Our target is the toxin component of a toxin-antitoxin system from Actinomycetes; the sequence shown may be only one domain of it. In such systems, a bacterial toxin is typically held in check by its partner antitoxin. The binder is a nanobody, a single antibody domain that meets its target mainly through three loops, CDR1 to CDR3. Every structure and every effect described here is computed from models of the interface; nothing has been measured at the bench.

Target sequence: MLTKVNKVEVKESAYKHGVSTIDLLHAVNTPIDVFPMDGYRIVIGAGTDGTLLEIGIRNQVIFHAMKARPKYLRRKR
Starting binder: QVQLQESGGGLVQAGGSLRLSCKASGITVSRYEMTWYRQAPGKERELVALIDWYGSTLTVDSVKGRFTISRDNVQNTVYLEMNNLKPEDTAVYYCNAQPRYSPEQYWGQGTQVTVSS

A model of the two together, with the target as the first chain:
């Protein structure tokens, strides 16, 4: 089931890790970093309380949302 | 067994008001992200308003200032107060419950809102 908020659709799978719709939308609308992948991208952004989230997006559909894992928070030297 | 029962729909003239109710059993509404959706004939189902487990609310632009979501934890019920109704608000309105740590959602059967010009 797809949930459409503005121009962004959210799959049910995005809700497995306890991120609310308000927080995931805040993160994608205020991106800090974006990691291109094979056929999708990972957006790093903050939820409303400042927690860094990783958001998986494929073809305008959010399919994944959780606390950002360390691999997305490391900086190049 | 989770059940969501919508009520409060009906026929109203443009400019009128309605309050929809979503009475829940088998869950505690304050622990869920509760959302109102609507679907008009020939259109995709769209989000209208939600209240998350923190009590924060989101209302889509097309109804902002006219619709207000709220919940009553004692009655285990979520409301959608709809003011200044317009013919484009005509739709079946659905209540949805999204658990915090699961992709499985629960849906009500819907309540018809019809706004005449």
């Amino acid at each position: 089931m797809l949930t459409k908020v503005n121009k962004v659709e959210v799959k049910e799978s995005a809700y497995k890790h306890g991120v609310s719709t308000i927080d995931l939308l805040h993160a994608v609308n205020t991106p800090i970093d974006v990691f291109p992948m094979d056929g999708y991208r990972i957006v790093i952004g903050a939820g409303t309380d400042g927690t860094l989230l990783e958001i998986g997006i494929r073809n305008q559909v959010i399919f994944h949302a959780m606390k950002a894992r360390p691999k997305y928070l490391r900086r190049k030297r | 067994q989770v059940q969501l029962q919508e009520s409060g729909g009906g026929l109203v003239q443009a400019g009128g008001s309605l309050r929809l109710s979503c009475k829940a059993s088998g869950i505690t509404v304050s622990r869920y992200e509760m959302t109102w959706y609507r679907q008009a004939p020939g259109k995709e189902r769209e989000l209208v308003a939600l209240i998350d487990w923190y009590g924060s609310t989101l209302t889509v632009d097309s109804v902002k200032g006219r619709f207000t979501i709220s919940r009553d934890n004692v009655q285990n019920t979520v409301y959608l107060e709809m003011n200044n109704l317009k013919p484009e608000d005509t739709a079946v309105y659905y209540c949805n419950a999204q658990p915090r740590y699961s992709p499985e959602q629960y849906w009500g059967q819907g309540t018809q809102v019809t706004v005449s010009s």

Numbering simply runs along each chain, so it differs from the usual antibody schemes. The target site combines a strand edge near Lys4 and Val5, a helix bearing Glu12, Tyr15 and Lys16, a loop from His17 to Ser20, and the start of the next helix at Thr21 and Ile22. It is a mixed surface, with greasy patches beside charges of both signs. In the starting model, the binder's Leu50 and Trp53 (CDR2) and Tyr101 (CDR3) lie against the loop and second helix, while framework residues such as Leu47 reach the strand. This design is the first running best.

The first candidate is Y54R/S102I/Q105R. In the running best, Tyr54 (CDR2) only grazes the target's Asp23, while Ser102 and Gln105 (CDR3) sit lightly near the first helix. Its predicted affinity is close to that of the running best, which stays in place. Arg54 now pairs with Asp23 and hydrogen-bonds to Ser20, and Arg105 bonds to the backbone of Val10. These extra polar contacts apparently bring little net gain, and the three effects cannot be separated.

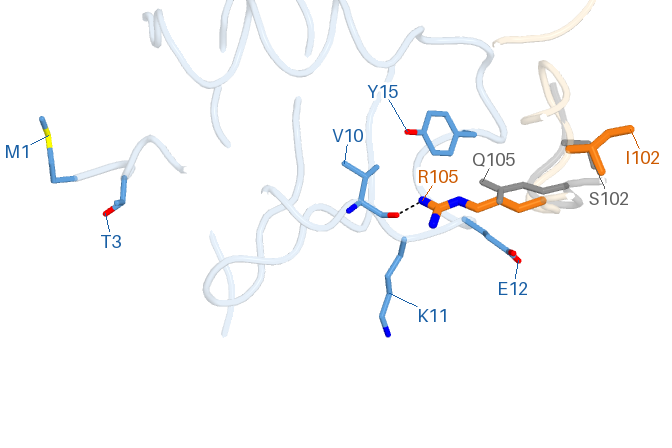
Close-up of Q105R and S102I, with old side chains in gray, new ones in orange and target residues Met1, Thr3, Val10, Lys11, Glu12 and Tyr15 in blue. Here and below, any dashes link polar atoms that lie close in one sampled model; the description keeps to bonds found in a majority of the models.

Next comes Y101N, in CDR3. Tyr101 lies against the target's His17 and Gly18. The substitution is predicted to reduce affinity, and the running best is unchanged. Asn101 hydrogen-bonds to the backbone of Gly18, but the broad aromatic surface is gone; a likely reading is that one polar contact does not repay that loss.

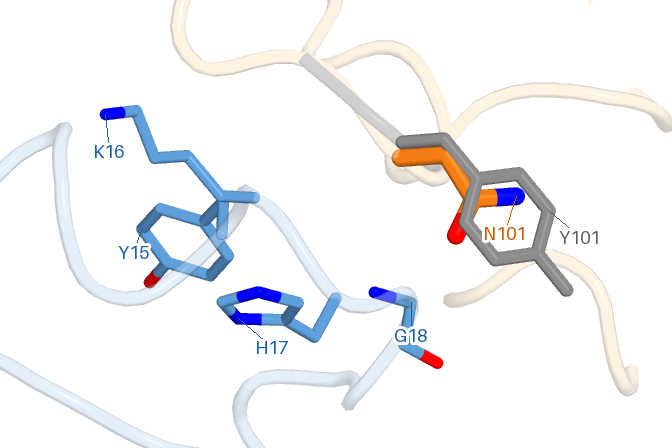
Close-up of Y101N, with target residues Tyr15, Lys16, His17 and Gly18.

The third candidate is Y54Q/T57N/R100I. Tyr54 and Thr57 (CDR2) lightly touch Asp23 and Ile22, whereas Arg100 (CDR3) rests on Gly18 and shares a backbone hydrogen bond with it. The verdict is strongly destabilizing for predicted binding, so this candidate is dropped. The model finds no placement it can trust, so there are no new contacts to read, and the damage cannot be assigned to any one of the three.

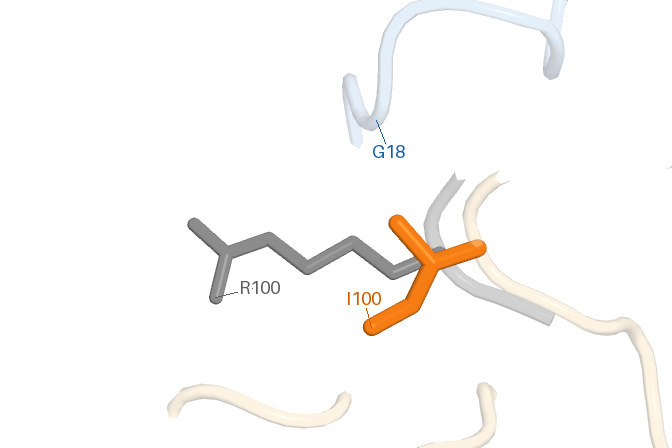
Close-up of R100I, with target residue Gly18.

S102N is a small change in CDR3. Ser102 makes only slight contact with Tyr15 and Lys16 on the target. Against the running best, the candidate comes out worse in the predictions and is not kept. Asn102 still grazes Tyr15 but no longer reaches Lys16. That difference is too small to explain the result.

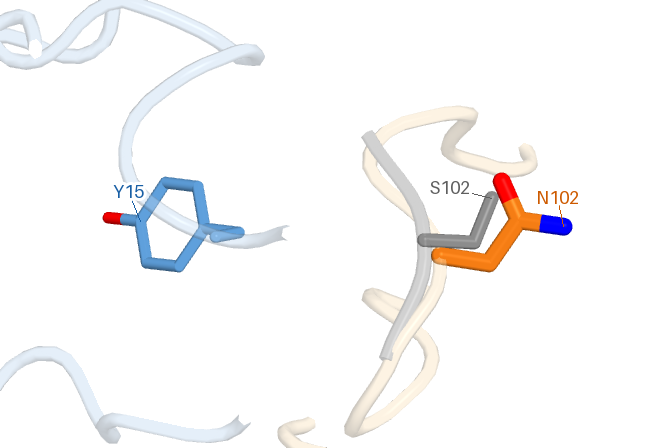
Close-up of S102N, with target residue Tyr15.

We return to position 101 with Y101I, again replacing the tyrosine that covers His17 and Gly18. The predicted affinity is far lower than that of the running best, which stands. No reliable pose emerges, so contacts cannot be compared. Isoleucine is greasy but lacks an aromatic ring, which may be what this spot misses.

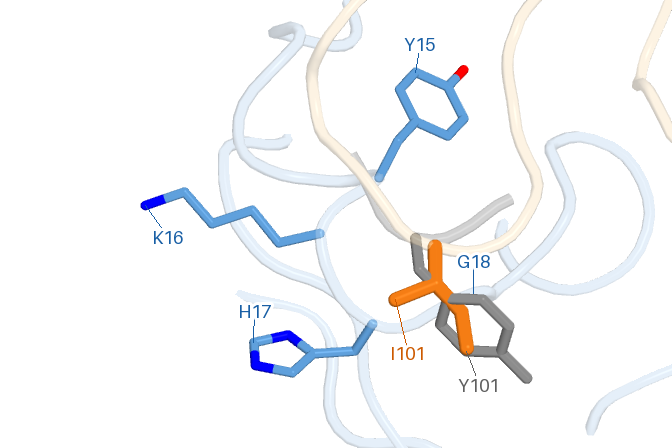
Close-up of Y101I, with target residues Tyr15, Lys16, His17 and Gly18.

The next candidate, W53D/S102I/Q105R, brings back two earlier substitutions with a new partner. Trp53 (CDR2) packs against Gly18, Val19 and Ser20; Ser102 and Gln105 make only light contacts. This time the computed verdict is stabilizing, and the candidate becomes the running best. Asp53 has no steady contact, but Arg105 forms a salt bridge with Glu12 and lies on Tyr15, while the binder's Tyr101 now reaches Val19 and Leu53. The pairing of opposite charges at Glu12 probably helps, though the three substitutions share the credit.

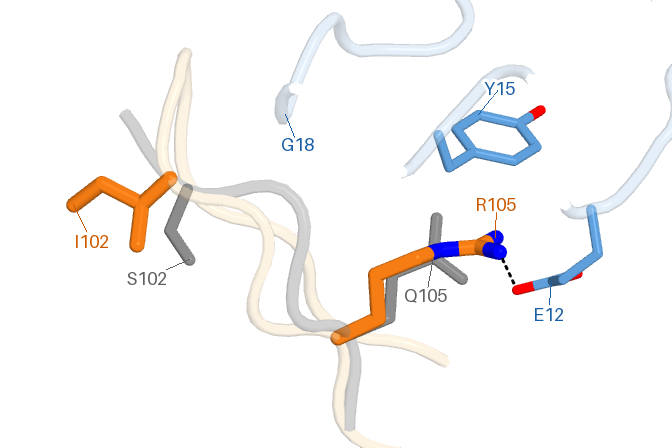
Close-up of Q105R and S102I, with the old binder laid onto the new pose and target residues Glu12, Tyr15 and Gly18.

E33F/P99W/R105H starts from that new design. Glu33 (CDR1) hydrogen-bonds to Ser20 and Thr21 and to the backbone of Thr21 and Ile22. Pro99 (CDR3) merely brushes Gly18, and Arg105 holds Glu12. Together, the substitutions are predicted to reduce affinity severely, and the running best remains. The model gives no dependable pose. Phenylalanine cannot replace glutamate's side-chain hydrogen bonds, which may contribute, but the blame cannot be divided.

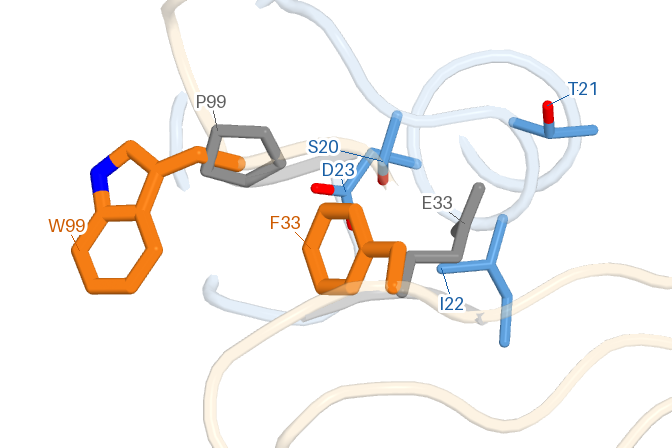
Close-up of E33F and P99W, with the variant laid onto the earlier design's pose and target residues Ser20, Thr21, Ile22 and Asp23.

L50R tests the middle of the CDR2 contact, where Leu50 packs on Thr21 and Ile22. The candidate scores as much worse than the running best in the predictions and is set aside. Its pose is too uncertain to read. A plausible reason is that a long, charged side chain suits the greasy surface of Ile22 poorly.

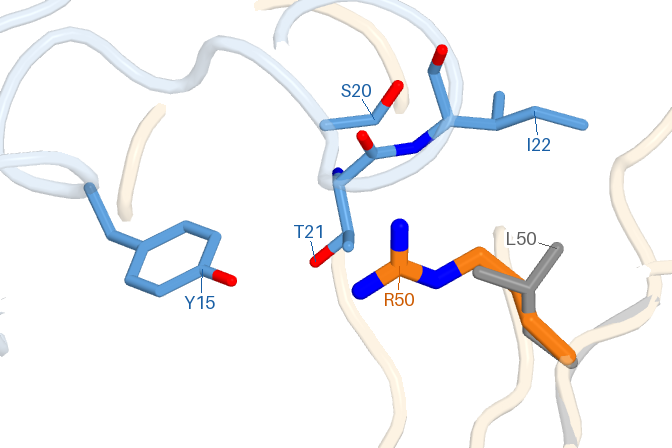
Close-up of L50R, with the variant laid onto the earlier design's pose and target residues Tyr15, Ser20, Thr21 and Ile22.

D52S changes a neighbor in CDR2. Asp52 rests against Ile22. The predicted affinity is higher than that of the running best, so Ser52 is carried forward. Serine keeps the contact with Ile22, while the binder's Tyr54 and Arg100 each gain a hydrogen bond to Thr48; Glu33 loses one to Ser20. Removing a negative charge from a side chain set against a greasy residue may ease the fit.

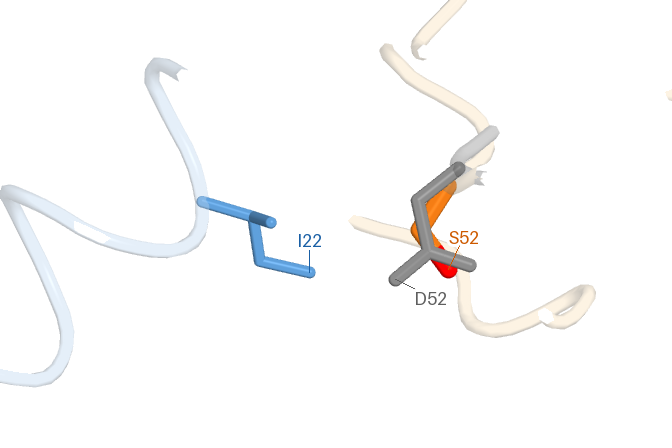
Close-up of D52S, with target residue Ile22.

P99K alters a CDR3 residue that only skims Gly18. The computed verdict is stabilizing, and this candidate becomes the running best. Yet Lys99 touches Gly18 just as lightly as proline did, and the binder's Pro103 even loses its packing on His17. The contacts do not explain the gain.

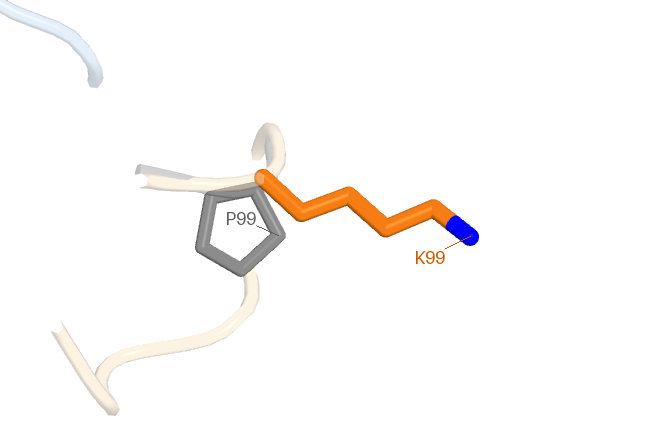
Close-up of P99K, with no target residue close enough to be drawn.

Y101R/I102V/R105I changes three CDR3 residues. By now Tyr101 packs on Val19, Thr51, Leu53 and Lys67 and shares a backbone hydrogen bond with Gly18; Ile102 makes slight contact with Gly18, and Arg105 pairs with Glu12. In the predictions, this candidate is far worse than the running best, which is retained. There is no trustworthy pose. Losing both the aromatic ring and the charge pairing is a reasonable suspicion, but the trial cannot separate them.

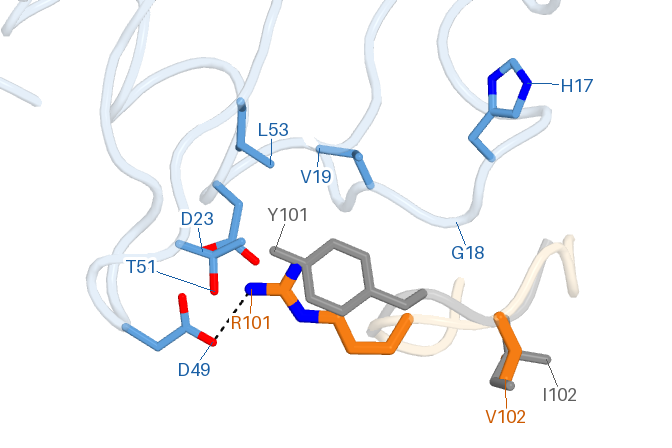
Close-up of Y101R and I102V, with target residues His17, Gly18, Val19, Asp23, Asp49, Thr51 and Leu53.

R100E isolates a position seen earlier only in a group. In the running best, Arg100 forms salt bridges with Asp23 and Asp49 and hydrogen-bonds to Thr48. The substitution is predicted to reduce affinity drastically, and it is not adopted. No firm pose results. The likely cause is charge: glutamate would bring a negative group towards two aspartates.

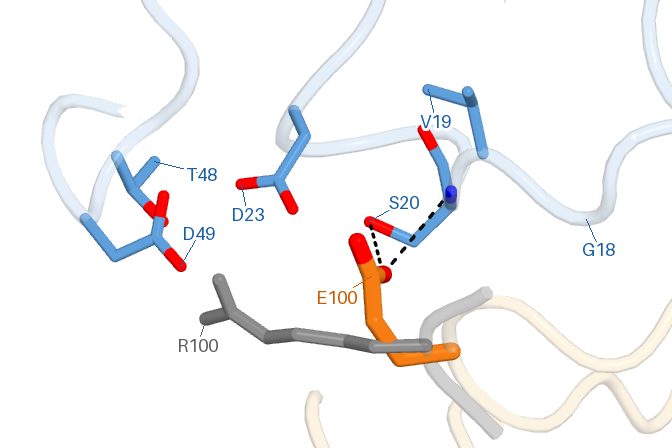
Close-up of R100E, with target residues Gly18, Val19, Ser20, Asp23, Thr48 and Asp49.

R105Y isolates another arginine, the one that pairs with Glu12 and packs on Tyr15. The predicted affinity is much lower than that of the running best, so Arg105 stays. Tyr105 makes only faint contact with Glu12. Elsewhere, the binder's Arg45 loses its own salt bridge with Glu12, and Gln98 loses hydrogen bonds to the backbone of Gly18 and Val19. Tyrosine has no positive charge to offer Glu12, which probably matters here.

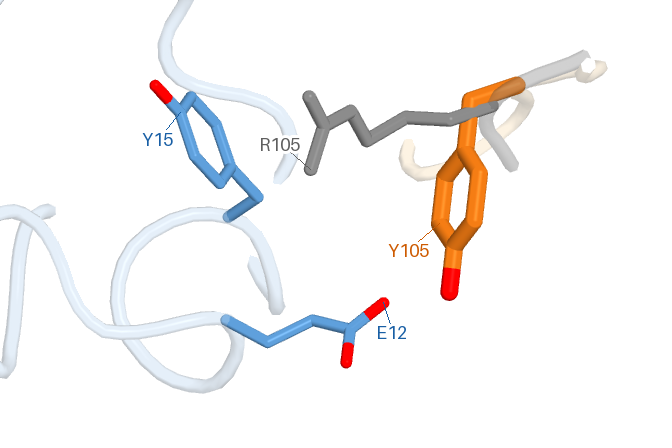
Close-up of R105Y, with target residues Glu12 and Tyr15.

P103N sits late in CDR3, where Pro103 lightly touches Tyr15, Lys16, His17 and Gly18. Compared with the running best, the candidate is worse by prediction and is not kept. Asn103 packs on Lys16, and Glu33 gains a hydrogen bond to Ser20, but Gln98 loses its bond to the Gly18 backbone and Arg100 its packing on Asp49. The local contact improves, so the cost may lie in those shifts elsewhere.

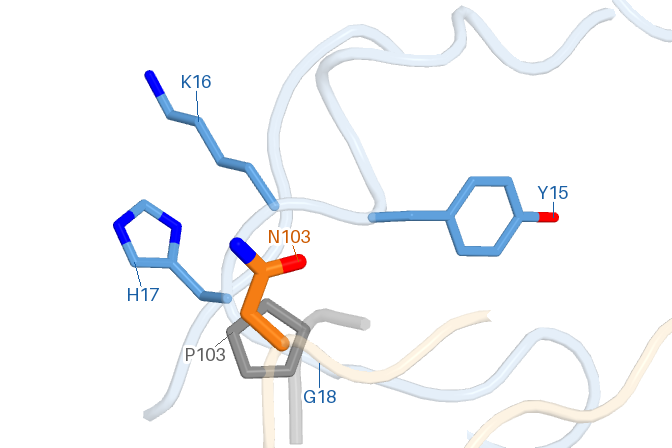
Close-up of P103N, with target residues Tyr15, Lys16, His17 and Gly18.

Y101L offers a greasy side chain in place of the tyrosine that spans Val19, Thr51, Leu53 and Lys67. The verdict is strongly destabilizing for predicted binding, and Tyr101 remains. Leu101 keeps the backbone hydrogen bond with Gly18 but loses the packing. Leucine is probably too small, and lacks the ring, to cover the same surface.

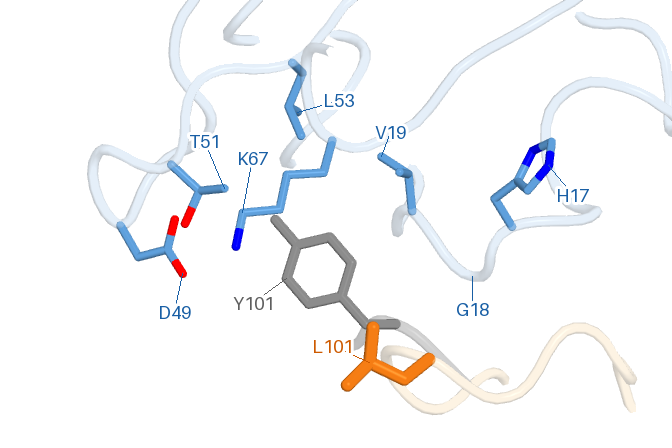
Close-up of Y101L, with target residues His17, Gly18, Val19, Asp49, Thr51, Leu53 and Lys67.

L58V trims a CDR2 side chain that only grazes Leu25. The candidate is predicted to be equivalent to the running best, which therefore stays as it is. Val58 packs on Ile22, while Arg100 loses its packing on Asp49. One small gain and one small loss may roughly cancel.

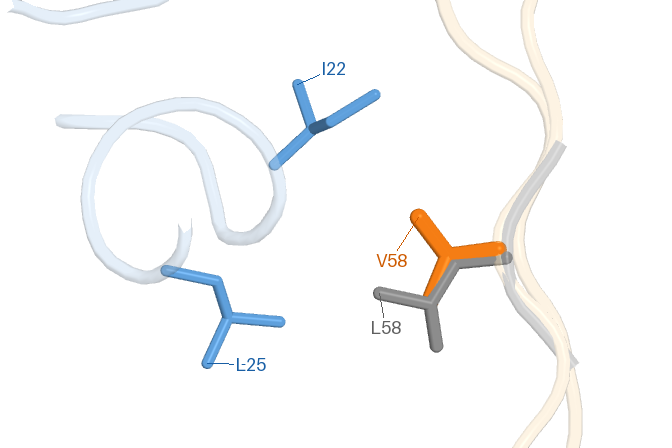
Close-up of L58V, with target residues Ile22 and Leu25.

The overall best is thus the P99K candidate, which carries D52S, W53D, P99K, S102I and Q105R relative to the start. It is predicted to bind far better than the starting design.

Final binder: QVQLQESGGGLVQAGGSLRLSCKASGITVSRYEMTWYRQAPGKERELVALISDYGSTLTVDSVKGRFTISRDNVQNTVYLEMNNLKPEDTAVYYCNAQKRYIPERYWGQGTQVTVSS

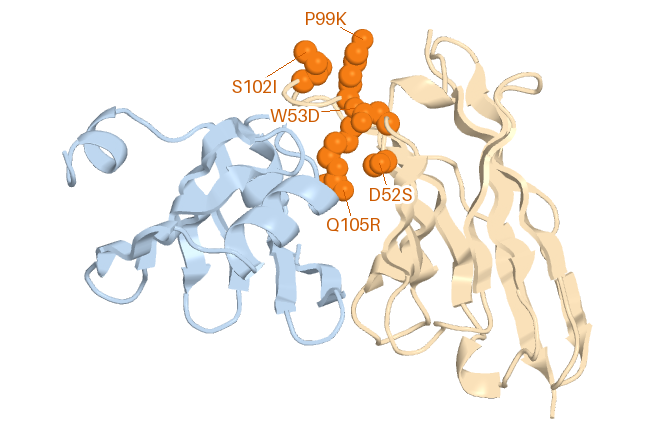
The whole final complex, with the target in pale blue, the binder in pale orange and the side chains that differ from the start as orange spheres.

What, then, does this target want from a binder? The predictions favor an aromatic side chain at position 101: tyrosine covers Val19, Thr51, Leu53 and Lys67, and asparagine, isoleucine and leucine each fare worse alone. They favor positive charge at two places. Arg100 faces Asp23 and Asp49, where glutamate fails badly, and Arg105 faces Glu12, where tyrosine does. At position 50, a greasy residue such as leucine suits Thr21 and Ile22, and arginine is best avoided.

Beside it, a small, uncharged serine at position 52 is preferred to aspartate. Glu33 is worth keeping for its hydrogen bonds near Thr21, though its replacement was tested only in company. Lys99 is favored for reasons the contacts do not show, and Pro103 is better left alone than changed to asparagine. Position 58 tolerates leucine or valine.

Asp53 and Ile102 belong to the best design, but their separate worth is unresolved; at 102, only asparagine was tried alone, and it did worse than serine. The general lesson is to match the acidic residues with arginine, cover the greasy patches with side chains of the right size and shape, and distrust a new contact until its effect on the rest of the interface is clear.